# Replacements in a nanobody against a MerR family transcriptional regulator

The target was a MerR family transcriptional regulator from Actinomycetota, possibly just one domain of it.

Target sequence: MNADRHTGPAGRDLAAEQAVELTVVARQAGVKIVHVRRYLEFGLFEPHPAAVAETPRFDPSSAARVARAERLRRDLGLNYAGAVLACELLDRISELKARL

Starting nanobody, numbered sequentially along its chain: QVQLQESGGGLVQAGGSLRLSCAASGRFFSYYNFGWFRKAPGKEREFVAAISWSDDSTYYADSVKGRFAFSRDNAKNTVYLQMNSLKPEDTAVYYCVAVLLGPGPSPDPEEYDYWGQGTQVTVSS

The two are predicted to dock like this:
């Protein structure tokens, strides 16, 4: 909730203004669209809440998450669910390390 | 991910009508392009119809245009293919297909990530 939302001086949601379409996420991640769709379906990233009126749009940081998940899937031979879980576990490890 | 379940197939006399249904389970139903393909014995798989998520625009194969109507019901997570004026050459197994956030209705089977099990339609002469 907090890290991927940034409200500018006039109270505008700058993250919603920067949200991009799925094809842009795929291009920025360097990942074929078929894989990006699977990661969306498995919950690796979500449509931006303020940007989903007609066409779903996504925070640009989603591209980095997709790229990481796809590397894990390919390099470790994981399925999509496994790659998403691995990303979540790595996030958890980072959080715990930050508390040491 | 989406799971597709076709229904509504059966035996019908030429000139008759059937309505195929495809119930889709999973997230994001309203953002899927859907399509129908059919396979008859001895023939290659053939595009029938597609519907776009963005504006419900439809595209039909020439062989069914004017006789078939494709529609979407977001409240029921279901798409329908109304088939009228059926001909013996419409006899085939009909497959519901889907892809998330596709660019438009497409006749290319490679554009679809998900395929149903198929439902048999038989049109007697």

Every structure and binding outcome described here came from prediction, and nothing was measured.

## Mutant 1: leucine 101 to tryptophan

The first mutant changed leucine 101 to tryptophan in the binder's CDR3 loop. The leucine lay against target Leu22 and Pro56, and its backbone hydrogen-bonded to target Arg37.

The replacement was predicted to be very harmful, and the starting nanobody remained the best design so far. The mutant could not be placed reliably on the target, so its contacts were unknown. A bulky indole may not fit the space that leucine occupied.

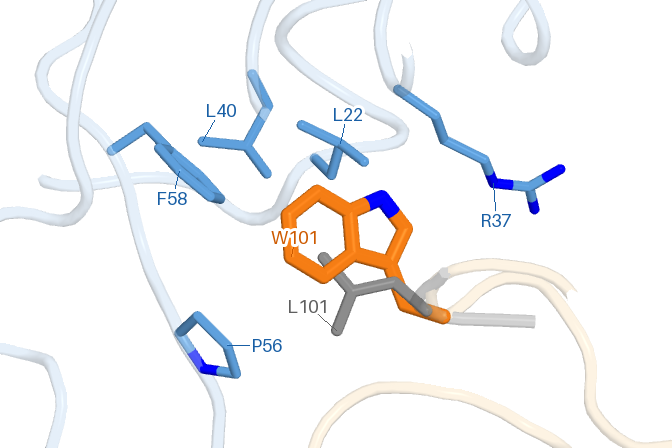
Leucine 101 to tryptophan, overlaid on the earlier pose near target Leu22, Arg37 and Pro56, with the old side chain gray, the new one orange and target residues blue. Each close-up shows one of several predicted models, with close polar atoms joined by dashes; the discussion ignores those that don't recur across predictions.

## Mutant 2: leucine 100 to serine

Next door in CDR3, leucine 100 was changed to serine. Leu100 rested against target Arg37, Leu40 and Glu41 and also made a backbone hydrogen bond to Arg37.

This was predicted to be strongly harmful and was dropped. No dependable binding pose emerged. Serine offers the same backbone groups, so the likelier loss was the nonpolar side chain covering this stretch of target helix.

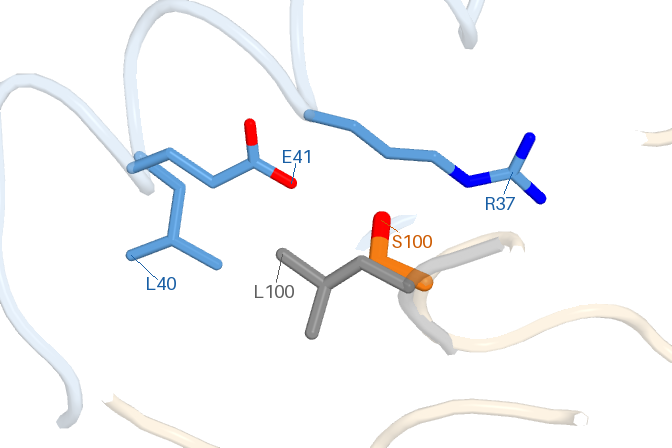
Leucine 100 to serine, overlaid on the earlier pose beside target Arg37, Leu40 and Glu41.

## Mutant 3: arginine 27 to valine

In CDR1, arginine 27 was changed to valine. The arginine formed a salt bridge with Glu46 in a target loop.

The prediction was a very harmful change, and Arg27 stayed. The mutant's position on the target was uncertain. Short, uncharged valine cannot pair with a glutamate, which suggests that the salt bridge helped to orient the binder.

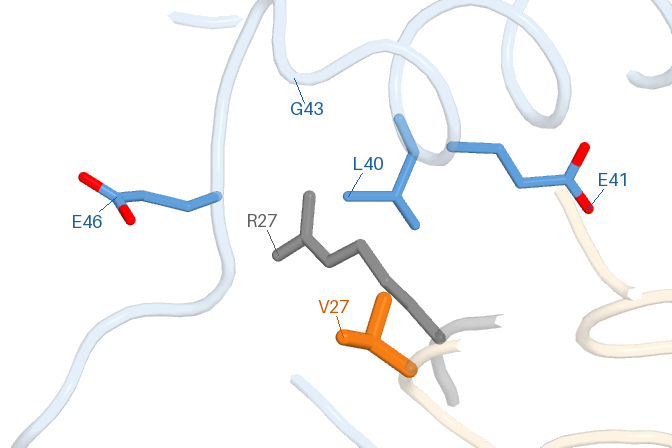
Arginine 27 to valine, with target Leu40, Glu41 and Glu46.

## Mutant 4: phenylalanine 28 to leucine and glycine 102 to glutamate

This mutant combined phenylalanine 28 to leucine in CDR1 with glycine 102 to glutamate in CDR3. Phe28 sat against target Leu40 and Pro47, while Gly102 only grazed target Arg37.

Together they were predicted to be very harmful, and neither was kept. The model found no convincing arrangement of the complex. Losing the aromatic ring may have loosened the packing, or losing glycine may have strained the loop, but the effects could not be separated.

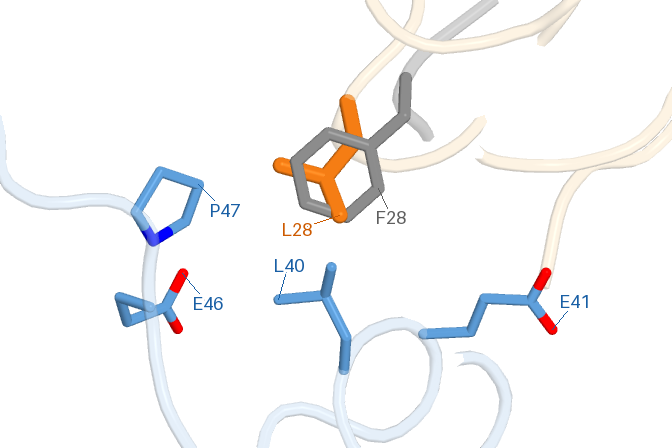
Phenylalanine 28 to leucine, near target Leu40 and Pro47.

## Mutant 5: leucine 101 to phenylalanine

Here leucine 101 was changed to phenylalanine, at the binder position contacting target Leu22 and Pro56.

It was predicted to be strongly harmful, so leucine stayed. Once more there was no trustworthy pose. Like tryptophan, phenylalanine is hydrophobic but flat and rigid, which suggests that shape mattered here as well as nonpolar character.

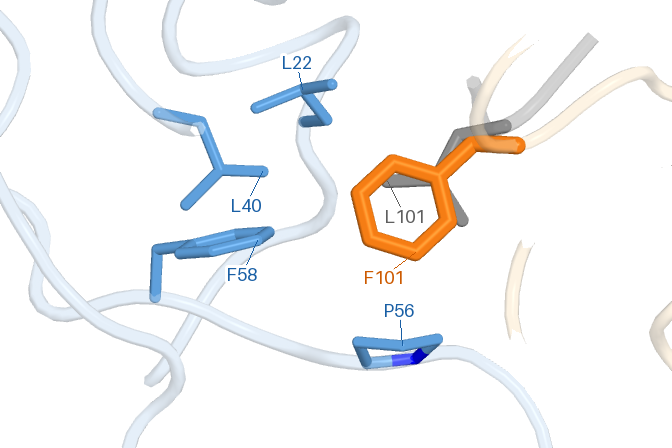
Leucine 101 to phenylalanine, among target Leu22, Leu40, Pro56 and Phe58.

## Mutant 6: tyrosine 31 to phenylalanine and leucine 101 to glycine

Tyrosine 31 to phenylalanine in CDR1 was paired with leucine 101 to glycine. Both original side chains touched target Pro56, and Leu101 also reached target Leu22.

The pair was predicted to be very harmful and was discarded. The binder had no well-defined placement. Removing a whole leucine side chain seemed the likelier cause than removing a hydroxyl, although this mutant could not establish that.

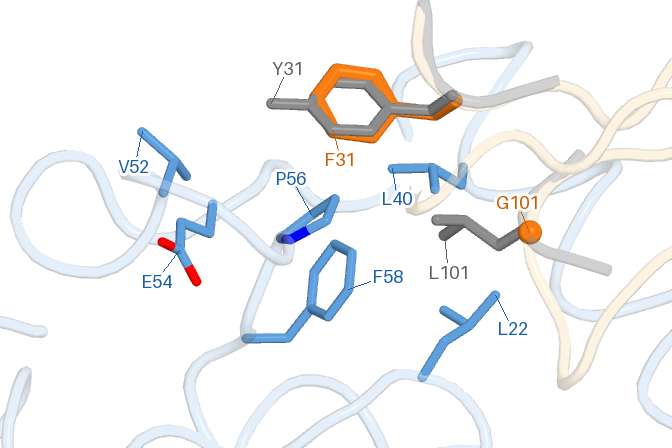
Leucine 101 to glycine and tyrosine 31 to phenylalanine, overlaid on the earlier pose near target Leu22, Glu54 and Pro56.

## Mutant 7: tyrosine 32 to leucine

Also in CDR1, tyrosine 32 was changed to leucine. The tyrosine hydrogen-bonded to target Glu41.

This was predicted to be harmful, though less so than the preceding mutants, and Tyr32 was retained. The pose was again unreliable. Leucine's side chain cannot donate a hydrogen bond, so the target carboxylate probably lost a useful partner.

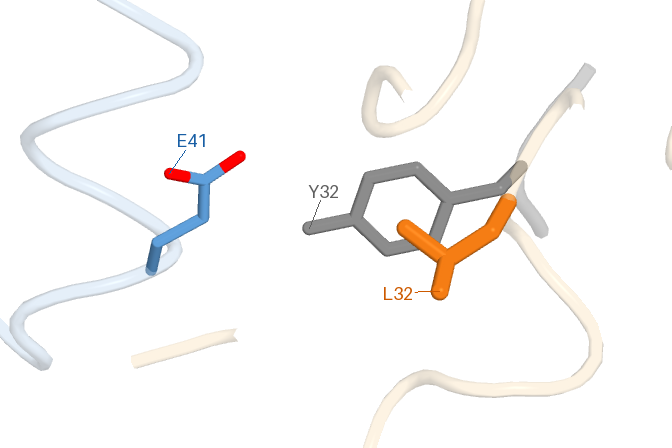
Tyrosine 32 to leucine, beside target Glu41.

## Mutant 8: aspartate 113 to serine

Late in CDR3, aspartate 113 was changed to serine. The aspartate made only glancing contact with target Val34, Arg37 and Arg38.

The replacement was predicted to be very harmful, leaving the starting nanobody as the best design so far. No credible pose was obtained, and the faint original contacts did not explain so large an effect.

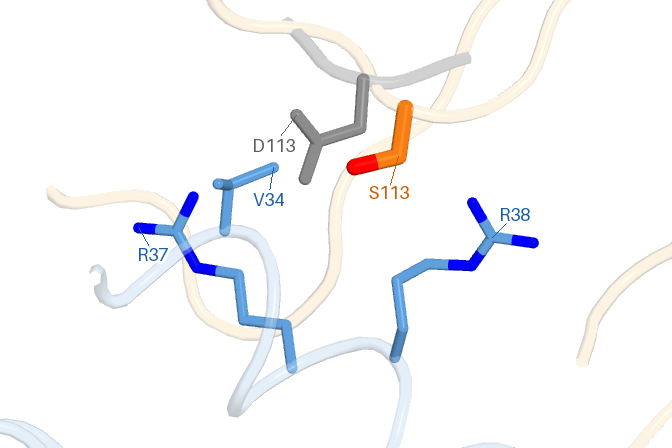
Aspartate 113 to serine, near target Val34, Arg37 and Arg38.

## Mutant 9: tryptophan 53 to arginine

In CDR2, tryptophan 53 was changed to arginine. The indole leaned on Thr55 and Pro56 in a target loop.

This replacement was predicted to be helpful, and the mutant became the best design so far. Arg53 merely brushed target Glu54 and Thr55, so direct contacts did not account for the gain. Attraction toward the acidic Glu54 was conceivable, but no salt bridge appeared.

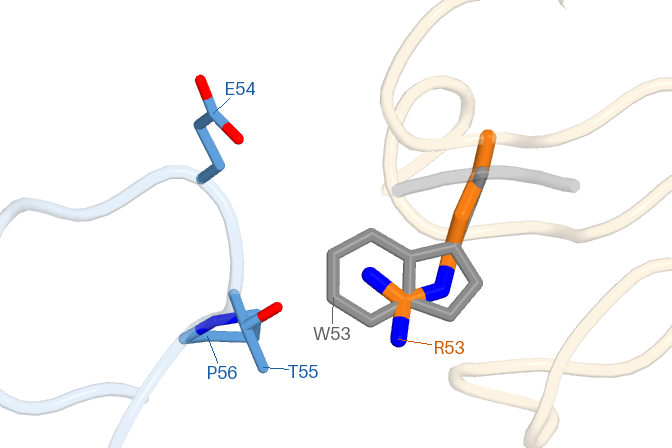
Tryptophan 53 to arginine, with target Glu54, Thr55 and Pro56.

## Mutant 10: tyrosine 114 to serine

On the Arg53 design, tyrosine 114 was changed to serine in CDR3. The tyrosine hydrogen-bonded to target Arg38 and Glu41 and lay against Glu41.

The change was predicted to be harmless, leaving the design about level, and it was not carried forward. Ser114 scarcely reached Arg38, but binder Asp113 gained a backbone hydrogen bond to that arginine. This may have compensated, showing how a well-connected side chain can still be replaceable.

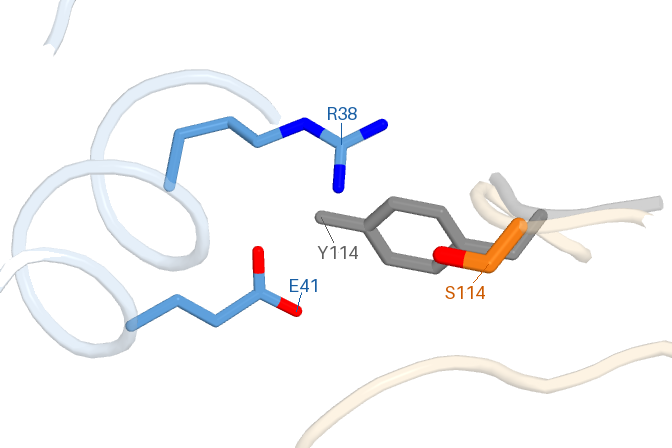
Tyrosine 114 to serine, beside target Arg38 and Glu41.

## Mutant 11: valine 99 to glutamate and aspartate 113 to threonine

This mutant made two CDR3 replacements, valine 99 to glutamate and aspartate 113 to threonine. Val99 rested against target Arg37, and in the Arg53 design Asp113 formed a salt bridge with that same residue.

The combination was predicted to be helpful, and both replacements joined Arg53 in the best design so far. Glu99 kept the contact with Arg37 and added a salt bridge to target Arg38, while Thr113 lay against Arg38 and hydrogen-bonded to it. Moving the negative charge may have suited these neighboring arginines better, but neither replacement could be credited alone from this result.

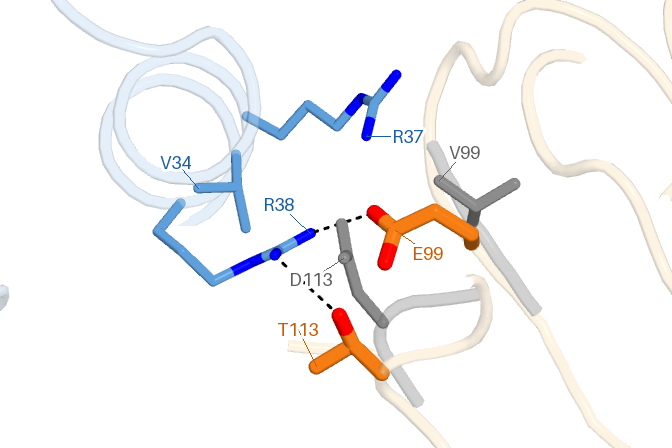
Valine 99 to glutamate and aspartate 113 to threonine, with target Val34, Arg37 and Arg38.

## Mutant 12: tyrosine 31 to tryptophan

Back in CDR1, tyrosine 31 was changed to tryptophan. The tyrosine touched target Pro56.

Tryptophan was predicted to be helpful and entered the best design so far. It contacted both Pro47 and Pro56 of the target and hydrogen-bonded to the backbone of target Glu54. Aromatic faces stack well on proline rings, and the broad indole, with its NH donor, probably suited these loops better.

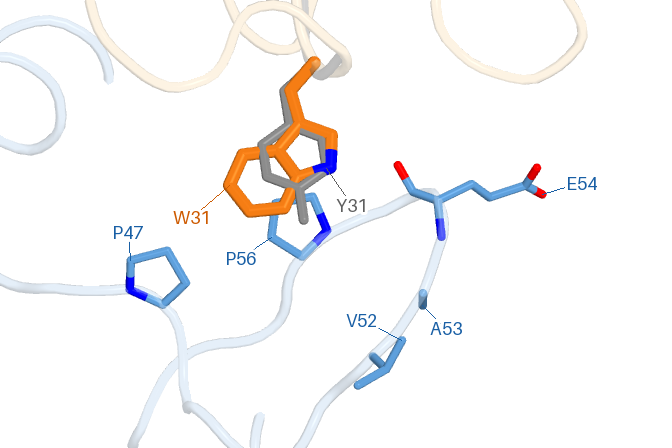
Tyrosine 31 to tryptophan, among target Pro47, Glu54 and Pro56.

## Mutant 13: tryptophan 31 to isoleucine

At the same position, tryptophan 31 was changed to isoleucine. The tryptophan spanned target Pro47 and Pro56 and bonded to the Glu54 backbone.

A very harmful effect was predicted, so Trp31 stayed. The mutant could not be positioned with any certainty. Isoleucine lacks both the ring and the hydrogen-bond donor, so hydrophobicity alone was apparently insufficient.

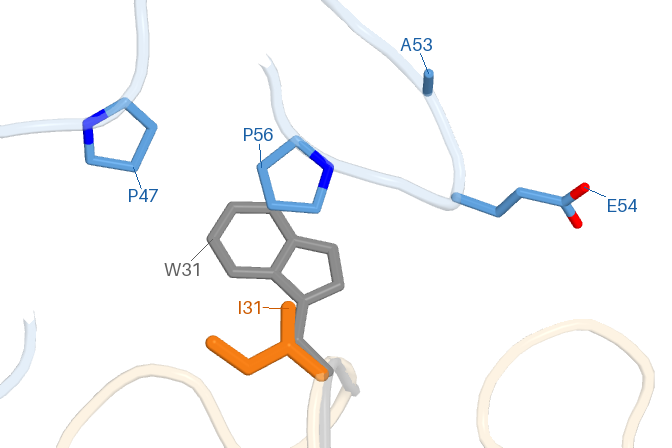
Tryptophan 31 to isoleucine, overlaid on the earlier pose near target Pro47, Glu54 and Pro56.

## Mutant 14: arginine 53 to tyrosine

In CDR2, arginine 53 was changed to tyrosine. In the best design so far, the arginine had come to hydrogen-bond with target Thr55.

This was predicted to be helpful, and Tyr53 was carried forward. It too hydrogen-bonded to Thr55, so the contacts did not explain the improvement. Evidently a positive charge was not required, and an aromatic ring was not inherently unfavorable.

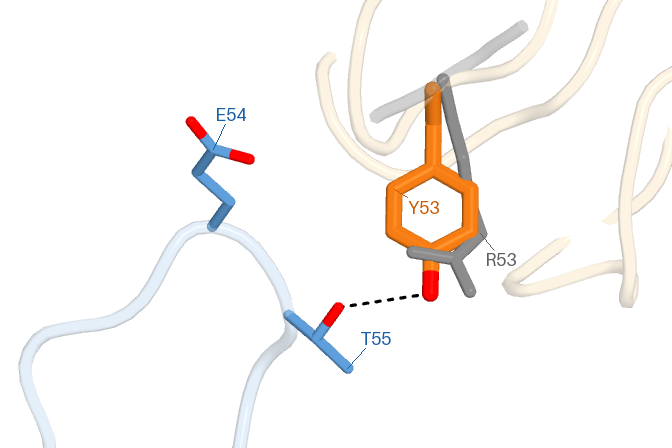
Arginine 53 to tyrosine, beside target Glu54 and Thr55.

## Mutant 15: leucine 101 to glycine

On the Tyr53 design, leucine 101 was changed to glycine by itself. The leucine still contacted target Leu22 and Pro56, with its backbone bonded to target Arg37.

The replacement was predicted to be strongly harmful and was rejected. No reliable complex resulted. Glycine probably left a gap and made the loop more flexible, and it could have been enough to explain mutant 6. With both larger and smaller residues disfavored, leucine appeared to be a close fit.

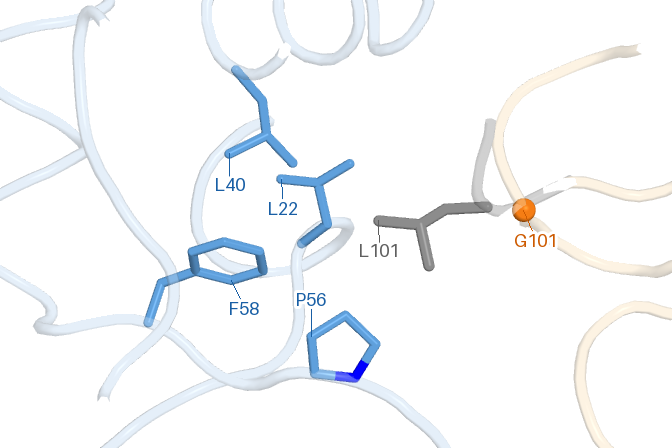
Leucine 101 to glycine, overlaid on the earlier pose among target Leu22, Leu40, Pro56 and Phe58.

## Mutant 16: glutamate 99 to valine

This mutant returned glutamate 99 to valine while keeping Thr113. Glu99 lay along target Arg37 and now formed salt bridges with both Arg37 and Arg38, although it also sat near the like-charged target Glu41.

The reversal was predicted to be harmful, and Glu99 was kept. Val99 still touched Arg37, but the salt bridges vanished. Binder Thr113 also lost its hydrogen bond and packing with Arg38, and binder Tyr114 lost its packing there. The glutamate therefore seemed worth any repulsion from Glu41, perhaps partly because it held Arg38 in place for other binder residues.

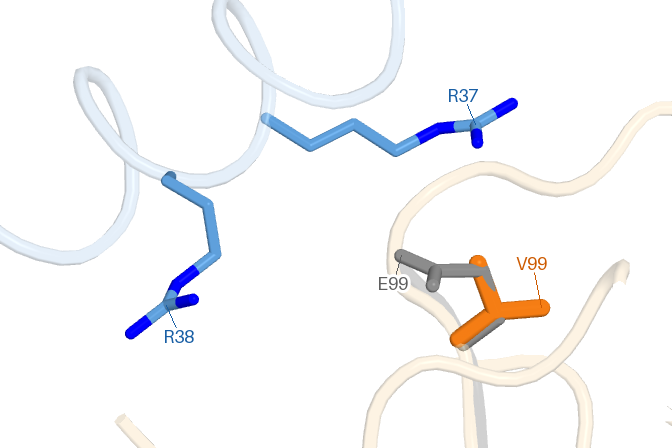
Glutamate 99 to valine, with target Arg37 and Arg38.

## The best design overall

Mutant 14 was the best overall, carrying tyrosine 31 to tryptophan, tryptophan 53 to tyrosine, valine 99 to glutamate and aspartate 113 to threonine. It was predicted to be far better than the start, with a confidently modelled interface.

Final sequence: QVQLQESGGGLVQAGGSLRLSCAASGRFFSWYNFGWFRKAPGKEREFVAAISYSDDSTYYADSVKGRFAFSRDNAKNTVYLQMNSLKPEDTAVYYCVAELLGPGPSPDPEEYTYWGQGTQVTVSS

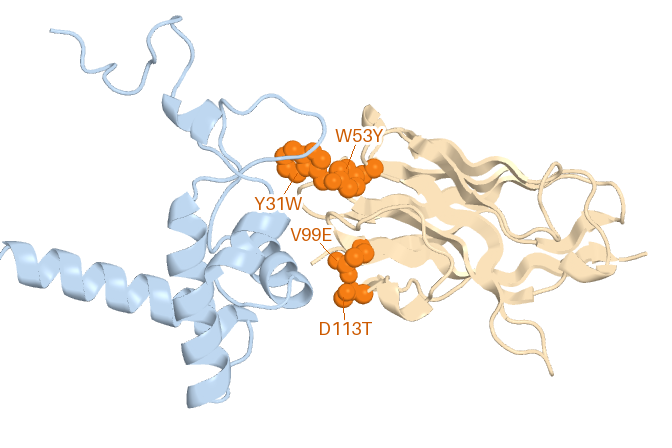
The whole final complex, with the target pale blue, the binder pale orange and the side chains that differ from the start as orange spheres.

## What this target wants from a binder

The predictions favored a nonpolar center built from binder Leu100, against target Arg37, Leu40 and Glu41, and binder Leu101, against target Leu22 and Pro56. Beside it they favored a broad aromatic residue at position 31, preferably tryptophan, to span target Pro47 and Pro56. Binder Phe28 covered target Leu40 and Pro47, although its importance was never tested alone.

Around that center, the predictions favored complementary polar groups: binder Arg27 for target Glu46, binder Tyr32 for target Glu41, and binder Glu99, accompanied by Thr113, for target Arg37 and Arg38. Tyrosine did best at position 53, near target Thr55, while position 114 tolerated serine.

The replacements to avoid, by these predictions, were aromatic residues or glycine at 101, serine at 100, isoleucine at 31, and aliphatic residues in place of the polar partners at 27, 32 and 99. Serine at 113 was also strongly disfavored in the starting design, a warning that a residue with faint contacts is not necessarily free to change.